Client: This site on a Lactococcus prophage protein is mostly loop, mixing greasy side chains, exposed backbone and charges. How does a minibinder cover the grease without stranding polar groups away from water?

The target: MQAKYRGQLVEVWKISHRPIRETWVRHAFEQERLSWNEWNKNVLNFESISGDLALVGDFLIQKDGRRFHVVSRENVQRDLVFIDTEANYKIGN

The starting binder: NPRWGGMSEEQWEKLLEKALERIRKMMAGKGDPNPDLAKAREIFDKLRANPNADIDAVAAQLAPVMDGDAQAARRVLIAYFGFPQ

This is the structural model for those sequences.
């Protein structure tokens, strides 16, 4: 799904163990850029410059097809403006 | 529910090393390459002795090690010490 983050269009995935429909997320797992933590299945391992933690229920962001960033579930209403889900559905993801 | 009270000394030390390394990485990302990890270890060792600890109280104690960021501290507690989200 898509949203604006600091005025920039980003791809967004709500971190969960449900089947992954986002192609960029599936590719990131296949490339081992994402993995589930062995010690705590609620923690997503990802390459991060800031050392941020990513938890189930948080939102993983990809800017320009490159870097990952996380927006916590506590900050989602402050930091993300979601784009119309019906438009995304009609485009086919 | 935190479940660390049944860990062996070896398991506890392994968990501590992971949590402290995470704090180091997070604080380096904030521009502090030398956070007070000795203080963080002290807090975590006291946590081991108190299985009924309140996560927000512990996060407040840990926040000074993490540039006053109690939310980042809370997230470390969730990730490494089994506190519920």
């Amino acid at each position: 799904m898509q949203a604006k983050y600091r005025g920039q269009l980003v791809e967004v995935w709500k971190i969960s163990h449900r089947p992954i429909r986002e192609t960029w997320v599936r590719h990131a797992f296949e490339q081992e850029r994402l993995s589930w933590n062995e010690w705590n299945k609620n923690v997503l391992n990802f390459e991060s410059i800031s050392g941020d933690l990513a938890l189930v229920g948080d939102f993983l962001i990809q800017k320009d097809g490159r870097r990952f960033h996380v927006v916590s579930r506590e900050n989602v209403q402050r930091d993300l403006v979601f784009i119309d889900t019906e438009a995304n559905y009609k485009i086919g993801n | 529910n935190p479940r660390w009270g049944g860990m062996s000394e070896e398991q506890w030390e392994k968990l501590l090393e992971k949590a402290l390394e995470r704090i180091r990485k997070m604080m380096a990302g904030k521009g502090d390459p030398n956070p007070d990890l000795a203080k963080a270890r002290e807090i975590f060792d006291k946590l081991r002795a108190n299985p009924n600890a309140d996560i927000d109280a512990v996060a407040a104690q840990l926040a000074p090690v993490m540039d006053g960021d109690a939310q980042a501290a809370r997230r470390v507690l969730i990730a490494y010490f089994g506190f519920p989200q």

Consultant: Each step tests swaps against the incumbent, the best design so far. All structures and binding outcomes here are computer predictions, and none is measured.

Client: First comes R22Y. In binder helix 1, R22 hydrogen-bonds to the target's G51 backbone and rests on its L53.

Consultant: The variant ranks lower, with no reliable placement on the target. A rigid ring may fit poorly where arginine can bend.

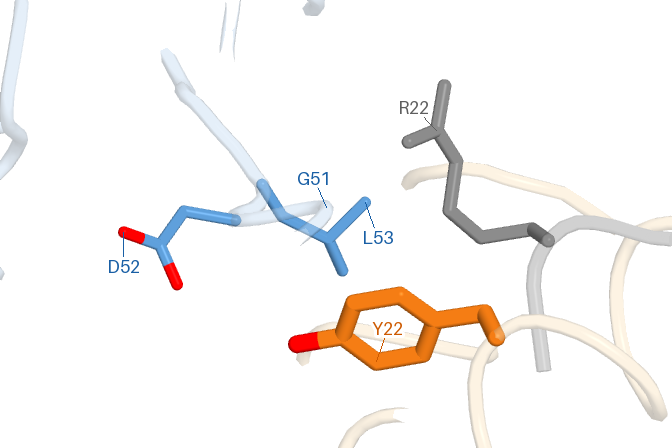
R22Y near target G51, D52 and L53, with the old side chain gray, the new one orange and target residues blue. The close-ups each come from a single predicted structure, whose polar contacts are dashed; a bond that most other predictions lack is treated as absent in the text.

Client: What about K25V, where the lysine grazes target S50 and G51?

Consultant: It is predicted to diminish binding. Valine grazes the same residues, so contacts don't explain it, though β-branched residues suit helices less well.

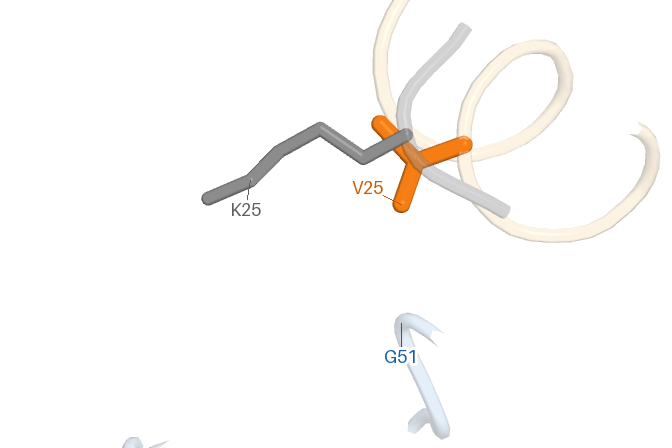
K25V beside target G51.

Client: And G29L? This helix 1 glycine just brushes target S50.

Consultant: That is predicted to destabilize the complex, and the pose becomes uncertain. Leucine probably crowds the target loop.

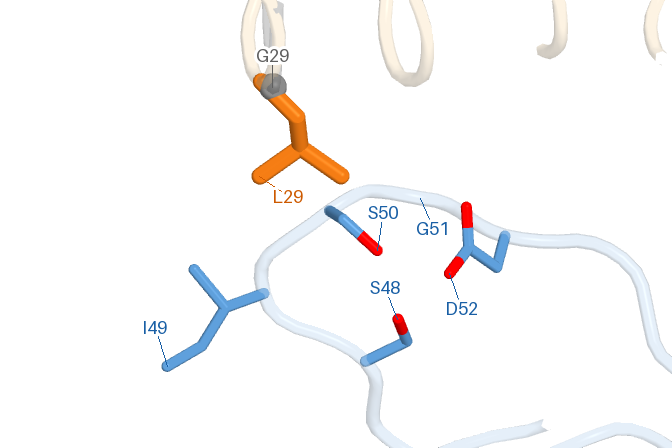
G29L laid onto the incumbent's pose, near target S48 to D52.

Client: Next is N52D, in a binder loop with no lasting target contact.

Consultant: It is predicted to be harmless but no help. Aspartate also stays clear of the target, so the incumbent stands.

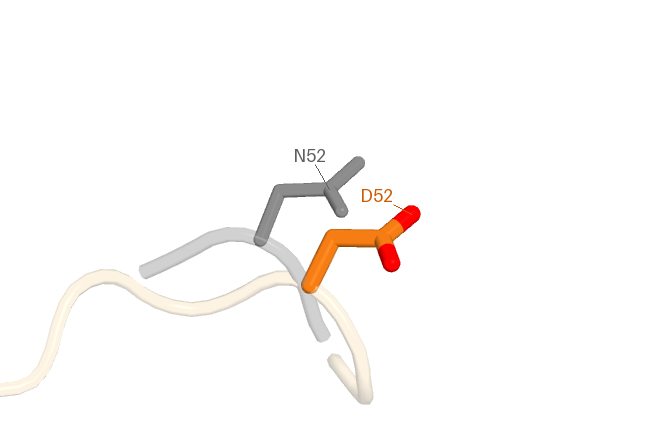
N52D, with no target residue close enough to draw.

Client: How about R3Q with M26Q? Loop residue R3 has no regular partner, and M26 lies against target L53.

Consultant: The pair ranks lower. Q3 skims target W39, while Q26 leaves L53 to touch G51 and hydrogen-bond to its backbone. Binder Q85 loses its bond to the target's V56 backbone. That may matter, but neither swap can be singled out.

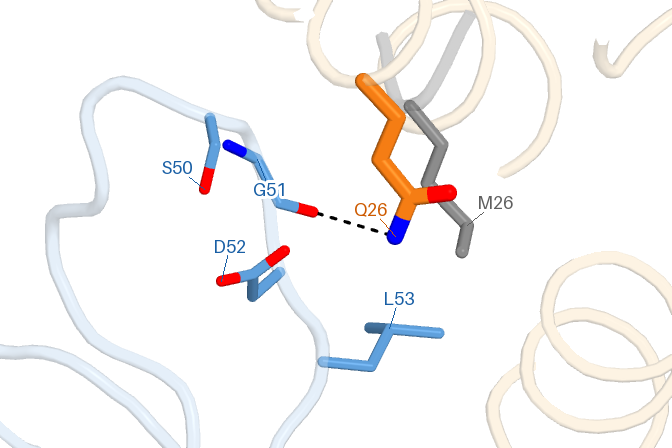
M26Q near target S50, G51, D52 and L53.

Client: Now M26Q with K18I and A57T? K18 leans on target W39, M26 on L53, and A57 in helix 3 makes no sustained contact.

Consultant: These are predicted to be harmful together. Q26 again bonds to G51, but neither I18 nor T57 engages the target. Binder R22 gains contacts with target G51 and D52, and binder V76 with L53, yet binder A79 loses its backbone bond to target N40. The losses may outweigh the gains.

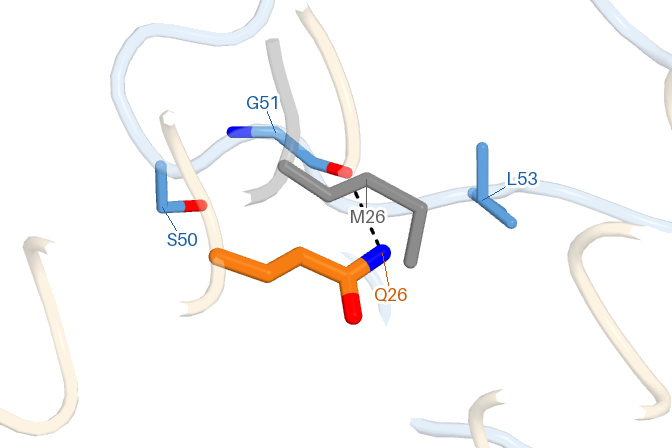
M26Q beside target S50, G51 and L53.

Client: What of K25E plus G29F? Both old residues lightly touch target S50, and K25 also G51.

Consultant: Predicted binding diminishes, and no dependable pose emerges. Bulk at 29 is again a suspect, although the charge reversal could contribute.

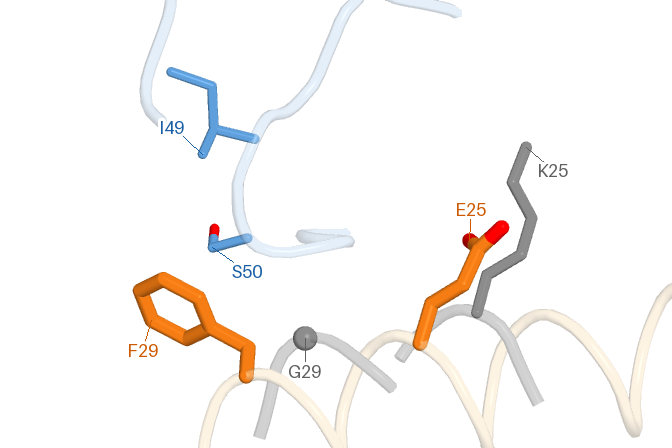
G29F and K25E near target I49 and S50.

Client: Then M7F, R22T and Y80F? Loop residue M7 has no stable contact, R22 holds target G51 and L53, and Y80 in helix 4 grazes L53.

Consultant: The trio is predicted to stabilize the complex and becomes the incumbent. T22 gives up the G51 bond but keeps L53, F80 settles against L53, and binder M26 now reaches G51. F7 stays off the interface. A snugger, less polar surround for that leucine is plausible, though the credit is shared.

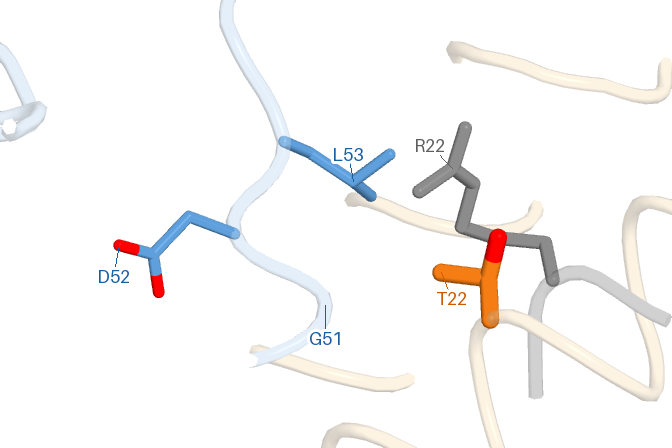
R22T near target G51, D52 and L53.

Client: And Q85E? The binder's last residue touches target L55 and R73 and hydrogen-bonds to the V56 backbone.

Consultant: It ranks lower. Glutamate forms a salt bridge with R73 but loses L55 and V56. An exposed ion pair probably cannot repay those losses, and glutamate lacks the amide's hydrogen-bond donor.

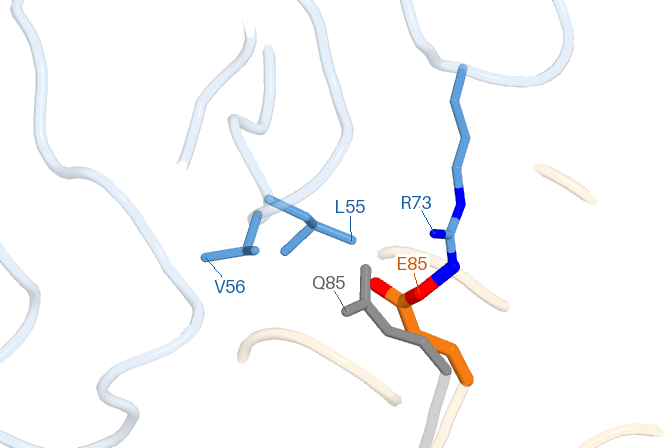
Q85E near target L55, V56 and R73.

Client: Consider R3Q, F80Y and Q85W. R3 now touches target W39 and bonds to its backbone, F80 meets L53, and Q85 holds L55, V56 and R73.

Consultant: The set is predicted to diminish binding. Q3 keeps W39 without the bond, while Y80 and W85 retain their predecessors' contacts. So little changes that the cause is unclear.

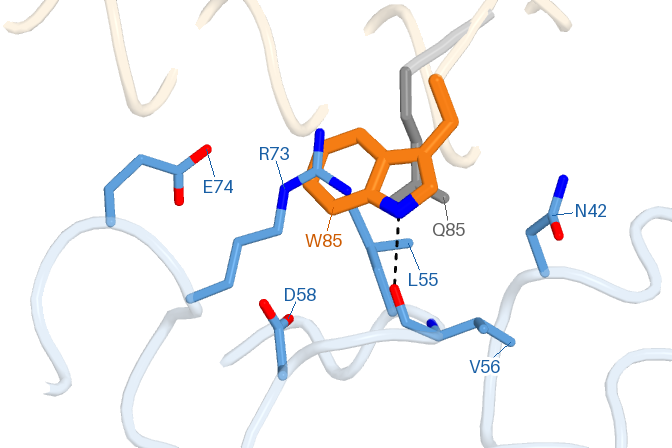
Q85W among target N42, L55, V56, D58, R73 and E74.

Client: What about R75Q with V76L, in helix 4? R75 bonds to the target's L53 backbone, lies along L55 and forms salt bridges with D58 and E74. V76 brushes L53.

Consultant: These are predicted to destabilize the complex severely, leaving no trustworthy pose. Glutamine is shorter and cannot make salt bridges, a likely cause, though leucine may also crowd L53.

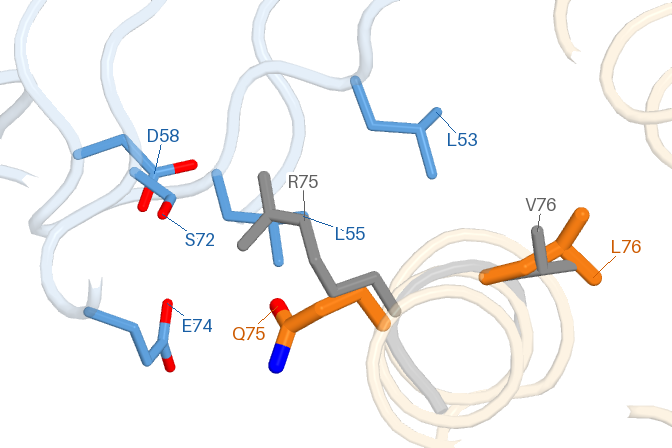
R75Q and V76L laid onto the incumbent's pose, near target L53, L55, D58, S72 and E74.

Client: And R75M with I78N? R75 has those same partners, and I78's backbone bonds to target N40.

Consultant: This ranks far lower, with the placement unresolved. Methionine mimics arginine's greasy stem but not its charged tip, and asparagine may weaken the helix. Either could be responsible.

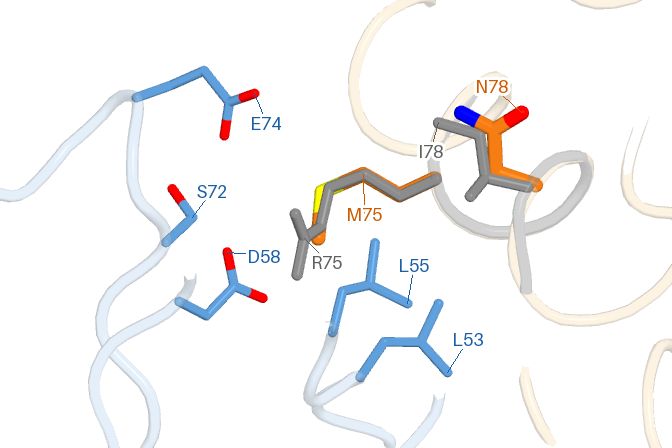
R75M and I78N laid onto the incumbent's pose, near target L53, L55, D58, S72 and E74.

Client: A79D alone? The alanine nestles against target L53, its backbone bonded to N40.

Consultant: It is predicted to be very harmful, and no convincing pose remains. Aspartate probably forces a charge into a tight, greasy spot.

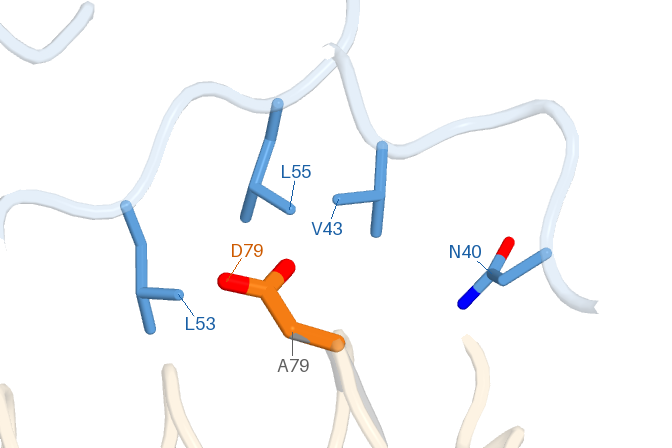
A79D laid onto the incumbent's pose, near target N40, V43, L53 and L55.

Client: How do K18E and I78R fare? K18 rests on target W39, and I78 has its backbone bond to N40.

Consultant: Predicted binding diminishes sharply, with no secure placement. Arginine could make the same backbone bond, so its bulk or charge near target L55 may be the trouble, unless the reversal at 18 is.

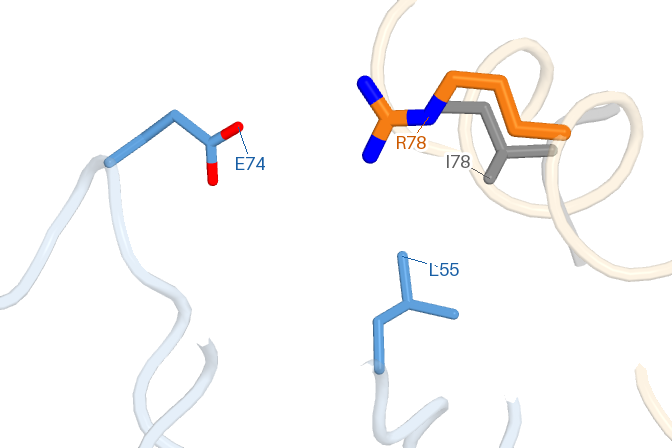
I78R near target L55 and E74.

Client: Next, R3Q with G29S. R3 touches and bonds to target W39, while G29 has no persistent contact in this incumbent.

Consultant: The pair is predicted to boost binding and is carried forward. Q3 keeps both W39 interactions, S29 meets target S50, and binder K25 gains a bond to the target's S48 backbone. Serine may fill a gap too narrow for leucine or phenylalanine, but its effect isn't isolated.

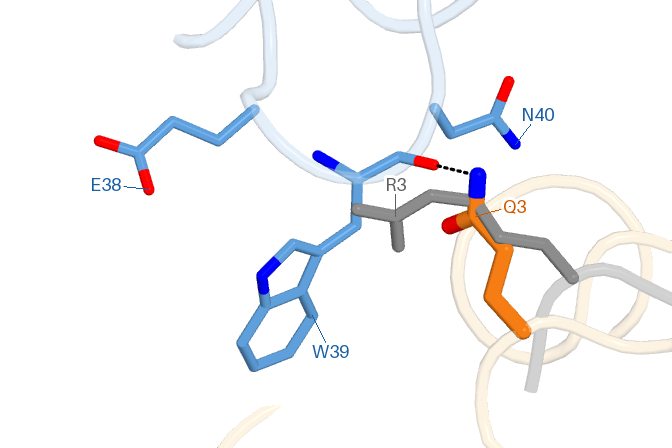
R3Q near target E38, W39 and N40.

Client: And M26Q by itself? The methionine now touches target G51 and L53.

Consultant: It ranks higher and becomes the incumbent. Q26 touches G51 and bonds to its backbone, and its own backbone bonds to that of target S50, although binder Q3 loses its W39 bond. Earlier variants with this swap ranked lower, but had other swaps and a different parent. Perhaps F80 now covers L53, freeing position 26 for polar pairing.

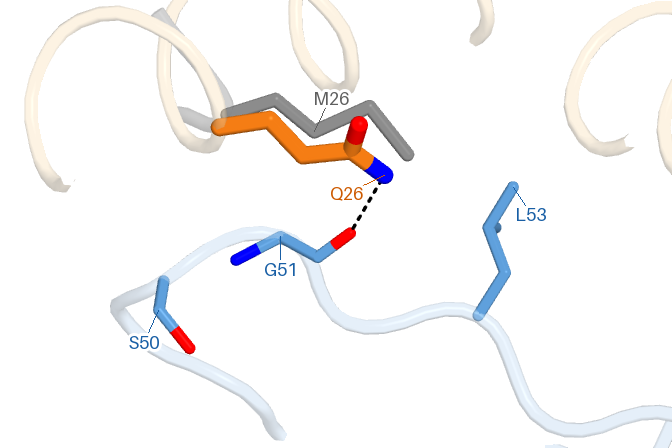
M26Q beside target S50, G51 and L53.

Client: What about K18R and N52D? Neither old residue holds the target consistently at this point.

Consultant: They are predicted to be neutral, so the incumbent stays. R18 skims target N37, W39 and N45, binder D52 remains away from the interface, and binder Q85 loses its V56 bond. Small effects may cancel.

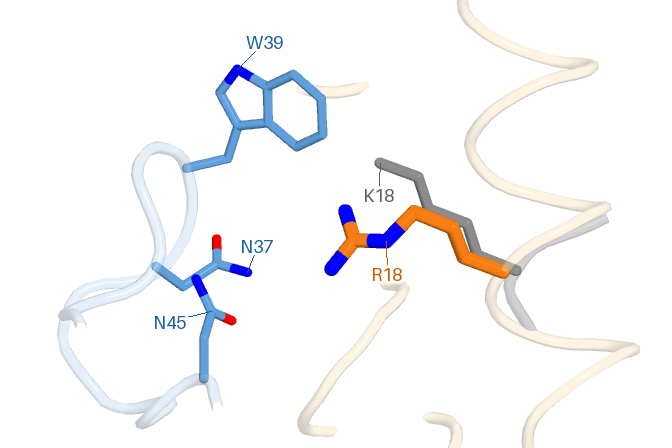
K18R near target N37, W39 and N45.

Client: Which design is best overall?

Consultant: The one carrying R3Q, M7F, R22T, M26Q, G29S and Y80F. It ranks far higher than the start, with a confidently predicted interface.

Its sequence: NPQWGGFSEEQWEKLLEKALETIRKQMASKGDPNPDLAKAREIFDKLRANPNADIDAVAAQLAPVMDGDAQAARRVLIAFFGFPQ

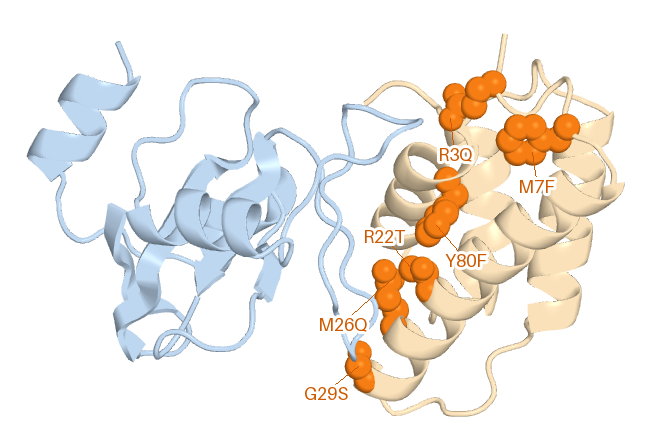
The final complex, with the target pale blue, the binder pale orange and changed side chains as orange spheres.

Client: So what does this target want?

Consultant: The predictions favor an anchor in binder helix 4: arginine at 75 for target D58 and E74, isoleucine at 78 against L55, and tiny alanine at 79 against L53, with the backbones of 78 and 79 bonded to N40. Binder T22 and F80 complete the cover around L53.

Along the target's S50–G51 loop, they favor lysine at binder position 25, a hydrogen-bonding glutamine at 26 in this setting, and a small residue at 29. At the binder's ends, Q3 meets target W39, and neutral Q85 meets L55, V56 and R73.

They disfavor tyrosine at 22, valine at 25, bulk at 29 and acids at 79 or 85. Every variant replacing R75 or I78 ranks far lower, though always with a second swap present.